# An antibody Fv against human Retrotransposon Gag-like protein 8C

We begin with an antibody Fv that sits across helices and loops of human Retrotransposon Gag-like protein 8C. Its heavy chain covers an acidic patch, and its light chain rests alongside.

Here is the target: MDGRVQLIKALLALPIRPATRRWRNPIPFPETFDGDTDRLPEFIVQTGSYMFVDENTFSSDALKVTFLITRLTGPALQWVIPYIKKESPLLNDYRGFLAEMKRVFGWEEDEDF

And here is our starting design: VH: QVQLQQSGPRLVRPSQTLSLTCAISGDSVSKTFAIWSWIRQSPSRGLEWLGRTYYLSRWYNDYAVSVKSRITVNPDTSRNQFTLQLNSVTPEDTALYYCARERNILGSLFFAYWGQGTLVTVSS VL: QSALTQPASVSGSPGQSITISCTGTSSNIGGGNSVTWYQQHPDKAPKVLLYYVSFRSSGVSSRFSGSKSGNTASLTISGLQAEDQADYHCSSTTINGLAVFGGGTKLTVL

Structure prediction before any mutation:
């Protein structure tokens, strides 16, 4: 738990990246999400695609969930803060965190996704 | 950027059906979770939500209690539009009618995009 | 009548702050329900100022702020300007997903 909080703080301390080769993610940087239900599918696809092609950066569930949280704004950011404060196990469970977002923001799985 | 363009007659006789159309650009009427509503405004009653349609695996409607027995809101996916039908109108249905697209944030629904408005008069 | 109660009119001078109230019941304002504020200039459709009680819509000045306490939501406009003269409407969503509006408030800038 302690290491997860430190890792989140380290990731949020931009612009720290390895200074060796300048690889660029070909997927556009994901847009922010303020909690609008009809924007949740695009958010999940955009963030998922961005993370999928960069396994070196997104090497753990904690890093993936941290990245998702950096993309939250407005009411969605307000919603997640209690999870961070209570150190929810979901902060280390990418698929579990996505399931919780789907439950809270009202997205039902569609076979087209 | 969603845009809404209204059309329909401006004068309706009592007991007839009021019919209005709202054409959508910049989004699809059938987008999952997108919510399409009709609202009216009069000097005596202010703003009054009438009803909505939305797609979630199938089409759904919600209607305000005050008009539930007389109202129908239908999507038209081939023309990317939605319609209002209000049956058995009286002069009390005289109002400025708006279509709108809602957003839903944590169960908070609000009318983010509005049509230009259509003043409908109900009189003999 | 309107499910939510607003004053019919308020007025203020340029540079001052004003507050518009929106009062309902525990079923539409007080019970955790979210509140939206709309601004409407003459002959124009309403536009969203604040949603989810206190979050400003894109492009809305920080002079507009919102709060809620008990069954009353409040819109505050600081640094009042001539272009703030408009009608202001509050709304909430009932637990059944039905939208309700206040009667509207006409703001006059003197």
């Amino acid at each position: 738990m302690d290491g997860r909080v430190q890792l989140i703080k380290a990731l949020l301390a931009l612009p720290i990246r390895p200074a060796t080769r300048r690889w660029r993610n070909p997927i556009p940087f994901p847009e922010t999400f303020d909690g609008d239900t009809d924007r949740l599918p695009e958010f999940i696809v955009q963030t998922g695609s961005y993370m999928f092609v960069d396994e070196n950066t997104f090497s753990s569930d904690a890093l993936k969930v941290t990245f998702l949280i950096t993309r939250l704004t407005g009411p969605a950011l307000q919603w997640v803060i209690p999870y961070i404060k209570k150190e929810s196990p979901l902060l280390n469970d990418y698929r579990g965190f996505l399931a919780e977002m789907k439950r809270v923001f009202g997205w039902e799985e569609d076979e087209d996704f | 950027q969603v845009q809404l363009q209204q059309s329909g007659p401006r004068l309706v006789r009592p007991s007839q059906t009021l019919s209005l159309t709202c054409a959508i650009s910049g989004d699809s009427v059938s987008k999952t979770f997108a919510i399409w509503s009709w609202i009216r405004q009069s000097p005596s009653r202010g703003l009054e939500w009438l009803g909505r349609t939305y797609y979630l695996s199938r089409w759904y409607n919600d209607y305000a209690v005050s008009v539930k027995s007389r109202i129908t809101v239908n999507p038209d996916t081939s023309r990317n539009q939605f319609t209002l039908q209000l049956n058995s109108v009286t002069p009390e249905d005289t109002a400025l009618y708006y279509c709108a697209r809602e957003r839903n944030i944590l169960g908070s629904l609000f009318f983010a995009y509005w049509g230009q408005g259509t003043l409908v008069t109900v009189s003999s | 009548q309107s499910a939510l109660t607003q004053p019919a009119s308020v007025s203020g001078s340029p540079g001052q702050s004003i507050t518009i109230s929106c009062t309902g019941t525990s079923s539409n304002i007080g019970g955790g329900n979210s509140v939206t504020w709309y601004q409407q200039h003459p002959d124009k459709a309403p536009k969203v100022l604040l949603y989810y009680v206190s979050f400003r819509s894109s492009g809305v000045s920080s002079r507009f702020s919102g709060s809620k306490s008990g069954n009353t939501a409040s819109l505050t406009i600081s640094g009042l300007q001539a272009e703030d003269q408009a009608d202001y409407h509050c709304s909430s969503t009932t637990i059944n997903g039905l939208a309700v509006f206040g009667g509207g408030t006409k703001l006059t800038v003197l």

Binder residues carry H: for heavy or L: for light, target residues have no prefix, and numbering runs sequentially along each chain. H:Lys31, H:Arg101 and H:Arg103 pair with the target's acids, while three light-chain aromatic rings gather around Pro75. Every structure and binding effect we discuss is computed, not measured. We compare each variant with the best design so far, called the template.

## H:Arg31, H:Asn103, H:Gln104 and L:Val52

We put arginine in place of H:Lys31, asparagine in place of H:Arg103, glutamine in place of H:Asn104 and valine in place of L:Tyr52. The original lysine pairs with Glu42, the arginine pairs with Asp34 and Asp36, the asparagine's backbone hydrogen-bonds to Thr37, and the tyrosine touches Pro75.

The predicted effect is a looser hold on the target. No reliable pose emerges. Lost salt bridges may contribute, but we cannot separate the four mutations.

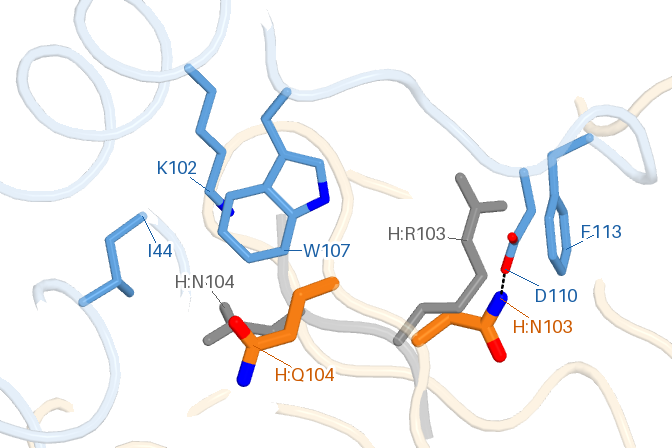
H:Gln104 and H:Asn103 (orange) appear with the overlaid old side chains (gray) and target residues including Lys102, Trp107 and Asp110 (blue). These views use one predicted model apiece and draw its polar contacts as dashes; the text goes by what most predictions agree on, which may be fewer bonds.

## H:Trp31, H:His32, H:Asn103 and L:Gln52

Next come tryptophan in place of H:Lys31, histidine in place of H:Thr32, asparagine in place of H:Arg103 and glutamine in place of L:Tyr52. The threonine only grazes Asp38, and the others make the contacts we just met.

When these are introduced, the predicted complex is weaker. Its geometry is uncertain. Removing two positive charges opposite an acidic patch is a plausible cause.

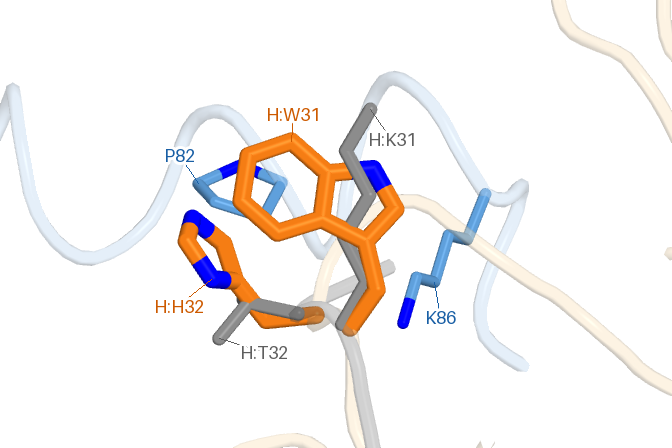
H:Trp31 and H:His32 are shown with Pro82 and Lys86, with the template overlaid.

## H:Asn33, L:Asp32, L:Tyr55 and L:Tyr93

Now take asparagine in place of H:Phe33, aspartate in place of L:Gly32, and tyrosine in place of both L:Phe55 and L:Thr93. H:Phe33 lies against Thr37, Asp38, Gly106 and Trp107, and L:Phe55 against Gly74, Pro75 and Gln78. The other two make no lasting contact.

When these enter the template, predicted binding is weakened. The binder cannot be placed with confidence. Losing the broad packing of H:Phe33 is one possible reason.

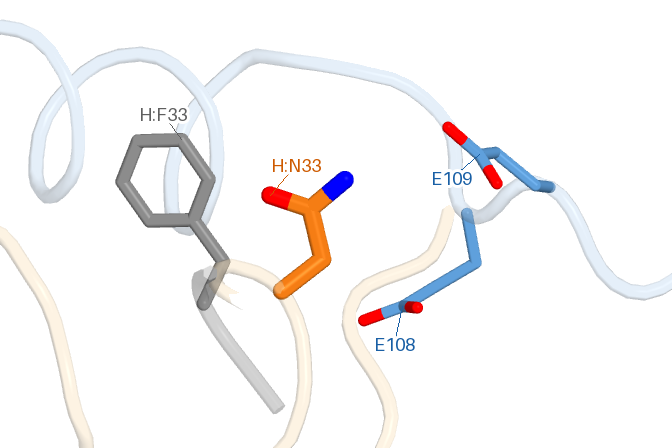
H:Asn33 is shown with Glu108 and Glu109, with the template overlaid.

## Tyrosine in place of L:Phe55

This mutation alone adds a hydroxyl to the ring covering Gly74, Pro75 and Gln78.

Applied to the starting design, still our template, it yields a looser predicted binder. The pose is unresolved, so the contacts cannot tell us why.

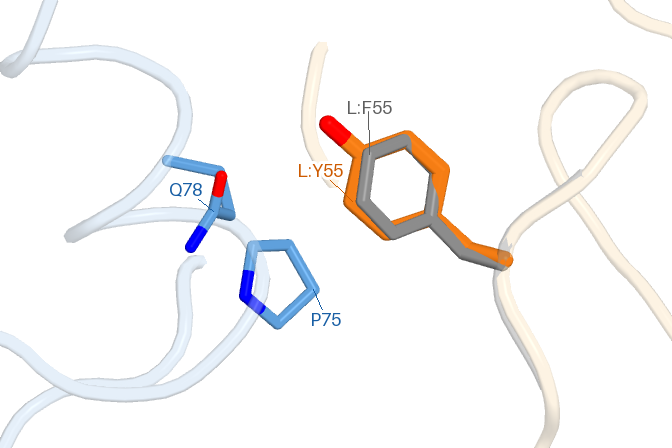
L:Tyr55 is shown with Pro75 and Gln78, with the template overlaid.

## H:Lys56, L:Tyr32, L:Tyr55 and L:Ile98

Here we have lysine in place of H:Leu56, tyrosine in place of both L:Gly32 and L:Phe55, and isoleucine in place of L:Leu98. Of the old residues, only L:Phe55 steadily touches the target, at Gly74, Pro75 and Gln78.

With these mutations, the complex is predicted to form more readily, and all four pass into the template. L:Tyr55 still covers Gly74 and Pro75 and now hydrogen-bonds to Gln78, while the other three make no steady contact. Elsewhere, H:Asp27 no longer sits near Asp38, which may ease repulsion. Since the tyrosine alone did worse, we cannot simply credit its hydrogen bond.

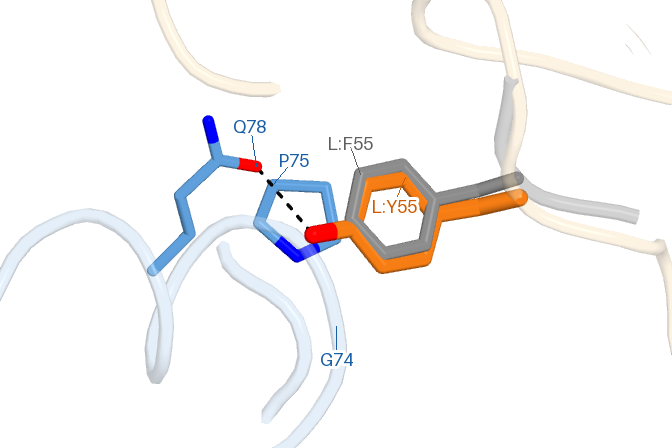
L:Tyr55 is shown with Gly74, Pro75 and Gln78.

## H:Ile106, L:Phe55, L:Pro57 and L:Leu98

We try isoleucine in place of H:Leu106, phenylalanine in place of L:Tyr55, proline in place of L:Ser57 and leucine in place of L:Ile98. H:Leu106 touches Pro75 and Phe105, L:Tyr55 bonds to Gln78, and the others lack steady contacts.

This variant is predicted to be on par with the template, which we keep. Isoleucine reaches the same partners, and phenylalanine trades the hydrogen bond for packing. H:Tyr60 also meets Glu111, and H:Asn104 adds a hydrogen bond to Thr37. Preserved hydrophobic packing may explain the tie.

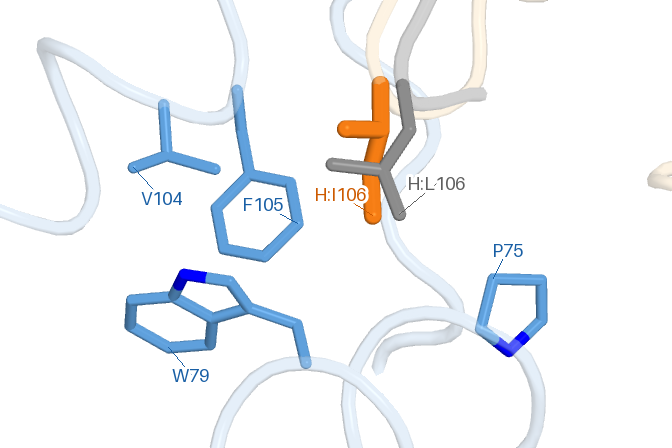
H:Ile106 is shown with Pro75, Trp79, Val104 and Phe105.

## Glutamate in place of H:Phe33

In the template, this phenylalanine rests on Thr37, Asp38 and Trp107. We change it to glutamate.

The computed hold is far looser, with no dependable pose. Glutamate probably both sacrifices ring packing and repels Asp38.

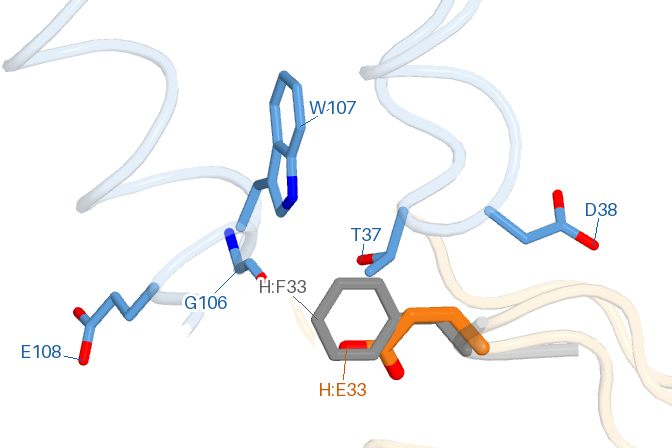
H:Glu33 is shown with Thr37, Asp38, Gly106, Trp107 and Glu108.

## Leucine in place of H:Ile105

This isoleucine nestles against Gly35, Asp36 and Pro75.

When leucine is introduced, the modelled complex is far weaker and its arrangement unclear. The two side chains are equal in size, so the position of the branch seems to matter.

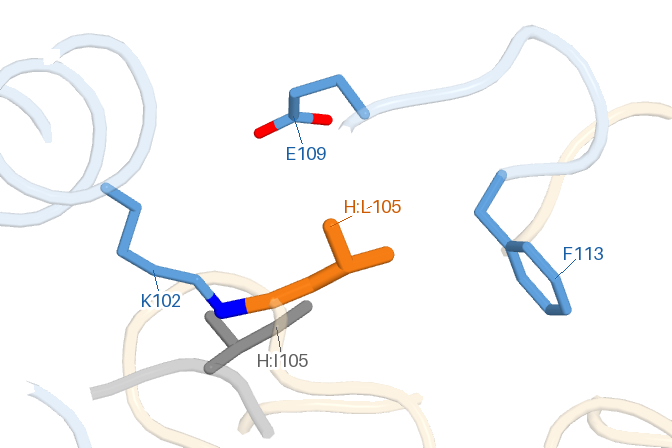
H:Leu105 is shown with Lys102, Glu109 and Phe113, with the template overlaid.

## Threonine in place of L:Tyr55

Recall that this tyrosine covers Gly74 and Pro75 and bonds to Gln78.

When threonine enters the template, predicted binding is greatly weakened, and no pose is convincing. Threonine keeps a hydroxyl but presumably lacks the reach and flat face that let a ring lie against proline.

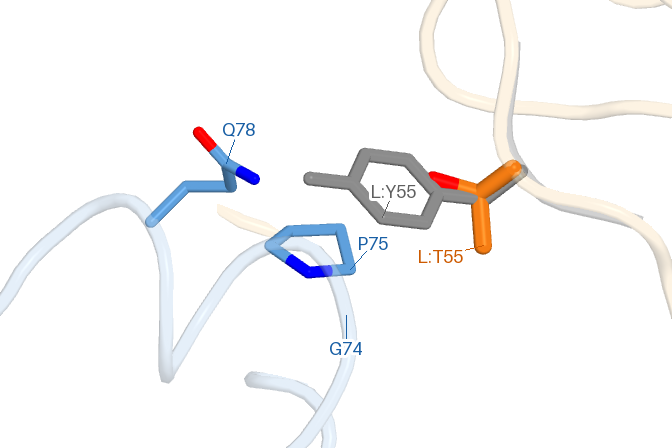
L:Thr55 is shown with Gly74, Pro75 and Gln78.

## Tyrosine in place of H:Lys31

The lysine touches Asp38, hydrogen-bonds to its backbone and forms a salt bridge with Glu42, although the positive Arg39 is nearby.

Tyrosine here yields a far looser predicted binder, with no settled placement. Any relief from Arg39 appears too small to repay the lost salt bridge.

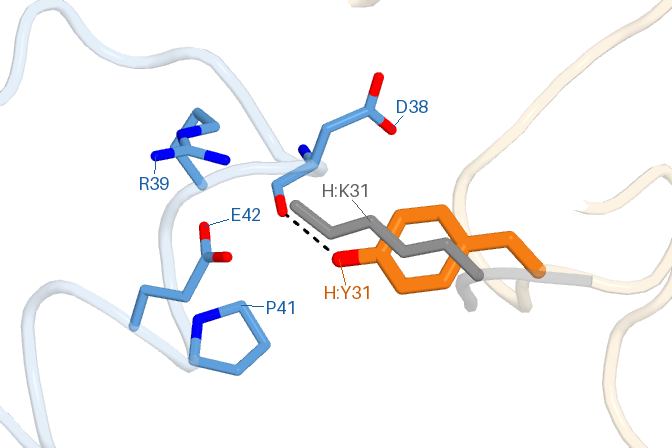
H:Tyr31 is shown with Asp38, Arg39, Pro41 and Glu42.

## Histidine in place of H:Ile105

We return to the isoleucine beside Gly35, Asp36 and Pro75.

With histidine, the complex is expected to form much less readily. We have no trustworthy contacts, but a flat, polar ring may fit poorly where a branched hydrocarbon sat.

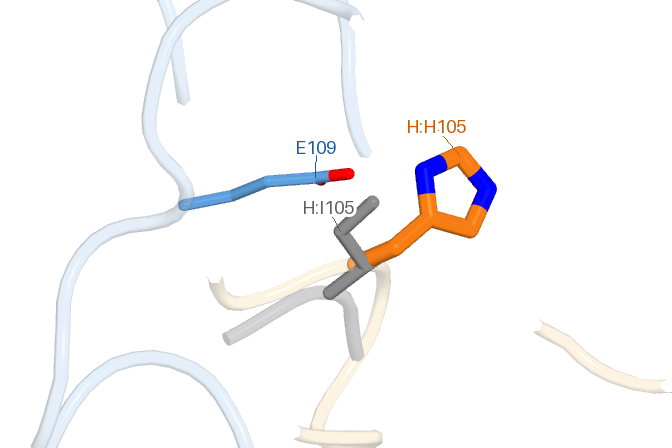
H:His105 is shown with Glu109, with the template overlaid.

## Glycine in place of L:Ala99

This alanine, in the light chain's third binding loop, has no steady target contact.

The glycine variant is predicted to be a better binder and becomes the template. Glycine makes no steady contact either, so contacts do not explain the gain. Extra backbone freedom might help the loop settle.

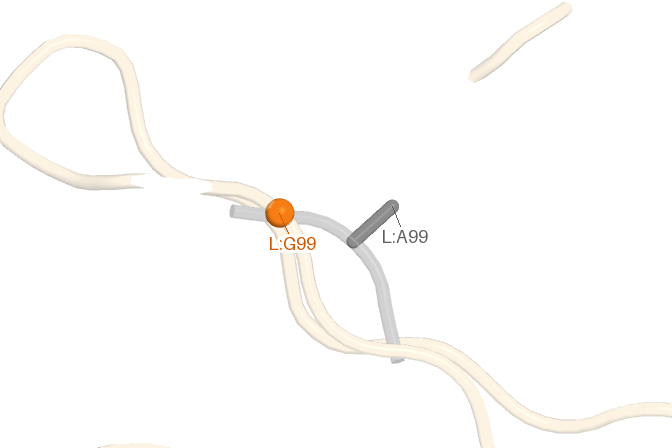
L:Gly99 is shown with no target residue close enough to draw.

## Tyrosine in place of H:Phe110

This phenylalanine, in the heavy chain's third binding loop, also lacks a steady target contact. We change it to tyrosine.

The computed hold is tighter, and we carry the mutation forward. Tyrosine gains no lasting target contact, so the benefit may be indirect, perhaps through support of the loop.

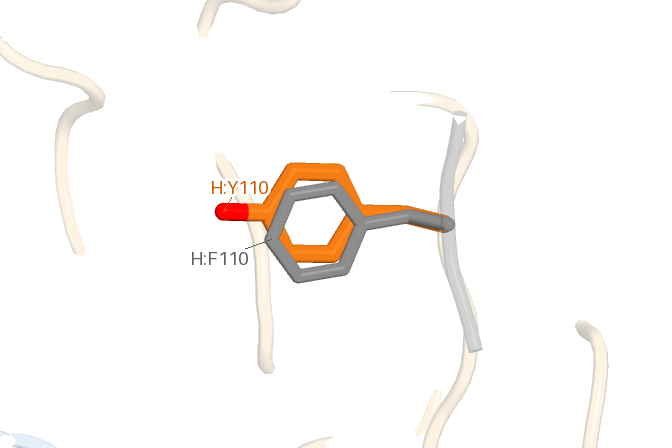
H:Tyr110 is shown with no target residue close enough to draw.

## Phenylalanine in place of L:Tyr55

Now we remove just the hydroxyl that bonds to Gln78.

With phenylalanine introduced, the predicted complex is about as tight, so tyrosine stays. The new ring lies against Gly74, Pro75 and Gln78. Taken with the threonine variant, this suggests that the ring matters more than the hydrogen bond.

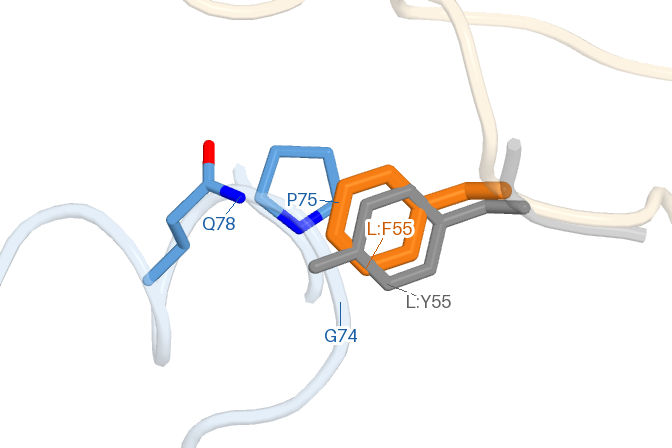
L:Phe55 is shown with Gly74, Pro75 and Gln78.

## Asparagine in place of H:Lys31

We come back to the lysine that bonds to the backbone of Asp38 and pairs with Glu42.

When asparagine enters the template, predicted binding is greatly weakened, and the binder finds no clear position. Like tyrosine, asparagine can form hydrogen bonds but carries no charge, which suggests that this site needs a positive group within reach of Glu42.

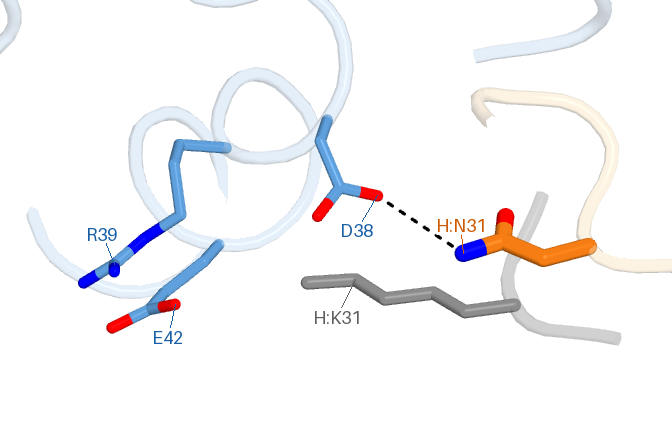
H:Asn31 is shown with Asp38, Arg39 and Glu42.

## Methionine in place of H:Lys56

This lysine arrived without a steady contact, but in the current template it leans on Trp107.

Methionine here yields a far looser predicted binder. It only brushes Gly106 and Glu111. New packing of H:Thr32 on Glu111, and of H:Phe33 on Gly106 and Phe113, does not compensate. Lysine's positive charge may suit both the tryptophan ring and the acidic stretch that follows it.

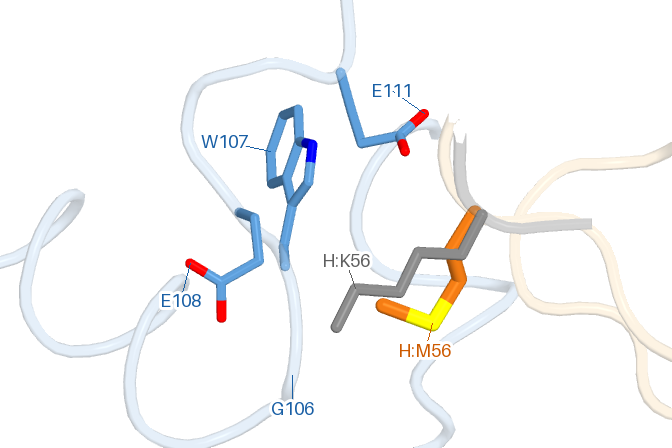
H:Met56 is shown with Gly106, Trp107, Glu108 and Glu111.

## Tryptophan in place of H:Arg103

This arginine lies against Asp36 and forms salt bridges with both Asp34 and Asp36.

With tryptophan, the complex is expected to form much less readily, and its structure is in doubt. A bulky, neutral ring probably cannot stand in for a charge shared between two aspartates.

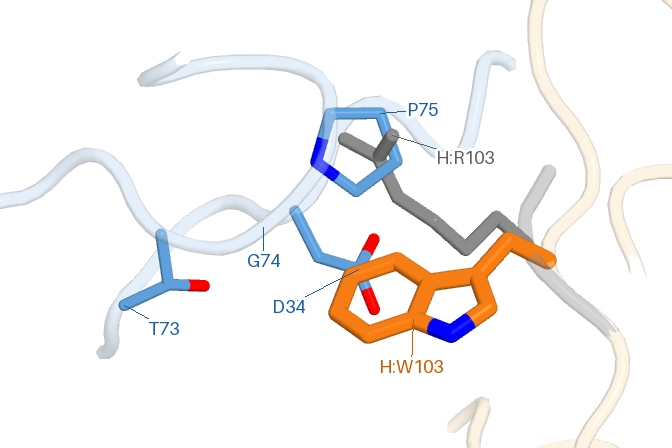
H:Trp103 is shown with Asp34, Thr73, Gly74 and Pro75, with the template overlaid.

## Asparagine in place of H:Arg103

The same arginine, paired with Asp34 and Asp36, now becomes asparagine with no other mutation alongside.

This variant is predicted to be a much poorer binder than the template, and we get no reliable pose. A small polar side chain and a large ring both fare badly, pointing to the lost charge as the shared cause.

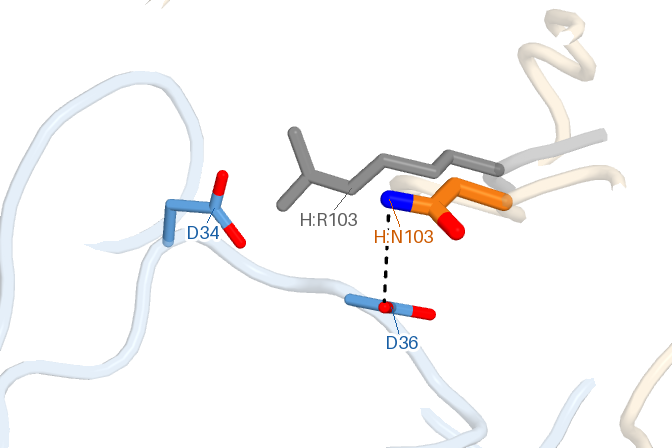
H:Asn103 is shown with Asp34 and Asp36.

## Tyrosine in place of H:Ile105

Here tyrosine replaces the isoleucine that touches Gly35, Asp36 and Pro75.

The computed hold is far looser, and the placement is uncertain. Together with the leucine and histidine variants, this suggests a snug site that suits isoleucine's particular shape.

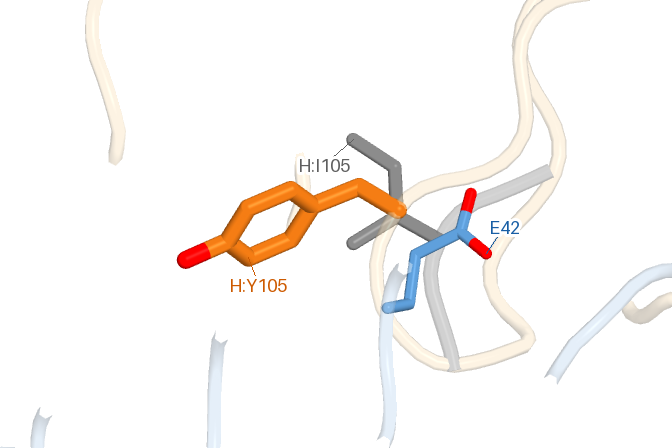
H:Tyr105 is shown with Glu42, with the template overlaid.

## The final design and what the predictions favor

Our best design is the template that emerges from tyrosine in place of H:Phe110: VH: QVQLQQSGPRLVRPSQTLSLTCAISGDSVSKTFAIWSWIRQSPSRGLEWLGRTYYKSRWYNDYAVSVKSRITVNPDTSRNQFTLQLNSVTPEDTALYYCARERNILGSLYFAYWGQGTLVTVSS VL: QSALTQPASVSGSPGQSITISCTGTSSNIGGYNSVTWYQQHPDKAPKVLLYYVSYRSSGVSSRFSGSKSGNTASLTISGLQAEDQADYHCSSTTINGIGVFGGGTKLTVL

It carries H:Lys56, H:Tyr110, L:Tyr32, L:Tyr55, L:Ile98 and L:Gly99. It is predicted to bind far better than the start, with moderate confidence in the modelled interface.

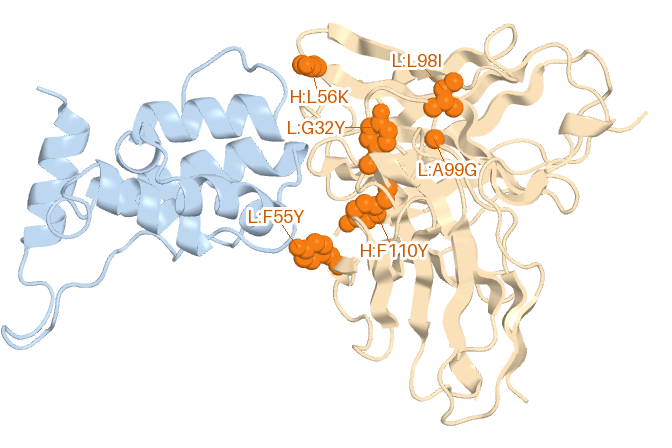
The final complex shows the target in pale blue and the binder in pale orange, with side chains that differ from the start as orange spheres.

So what does this target want? The predictions favor long, positive side chains facing its acids: H:Lys31 at Glu42 and H:Arg103 at Asp34 and Asp36. H:Arg101 pairs with Asp38 too, though no variant tests it. At Trp107, they favor the ring of H:Phe33 and the charged H:Lys56, with H:Ile35, H:Tyr54 and L:Ile95 adding packing.

Around Pro75, they favor isoleucine specifically at H:105 and an aromatic ring at L:55, while H:106 appears to accept leucine or isoleucine. Small changes without direct contact, such as L:Gly99 and H:Tyr110, can also help. The predictions argue against neutralizing H:Lys31, H:Lys56 or H:Arg103, putting an acid at H:33, reshaping H:Ile105 or giving up the ring at L:55.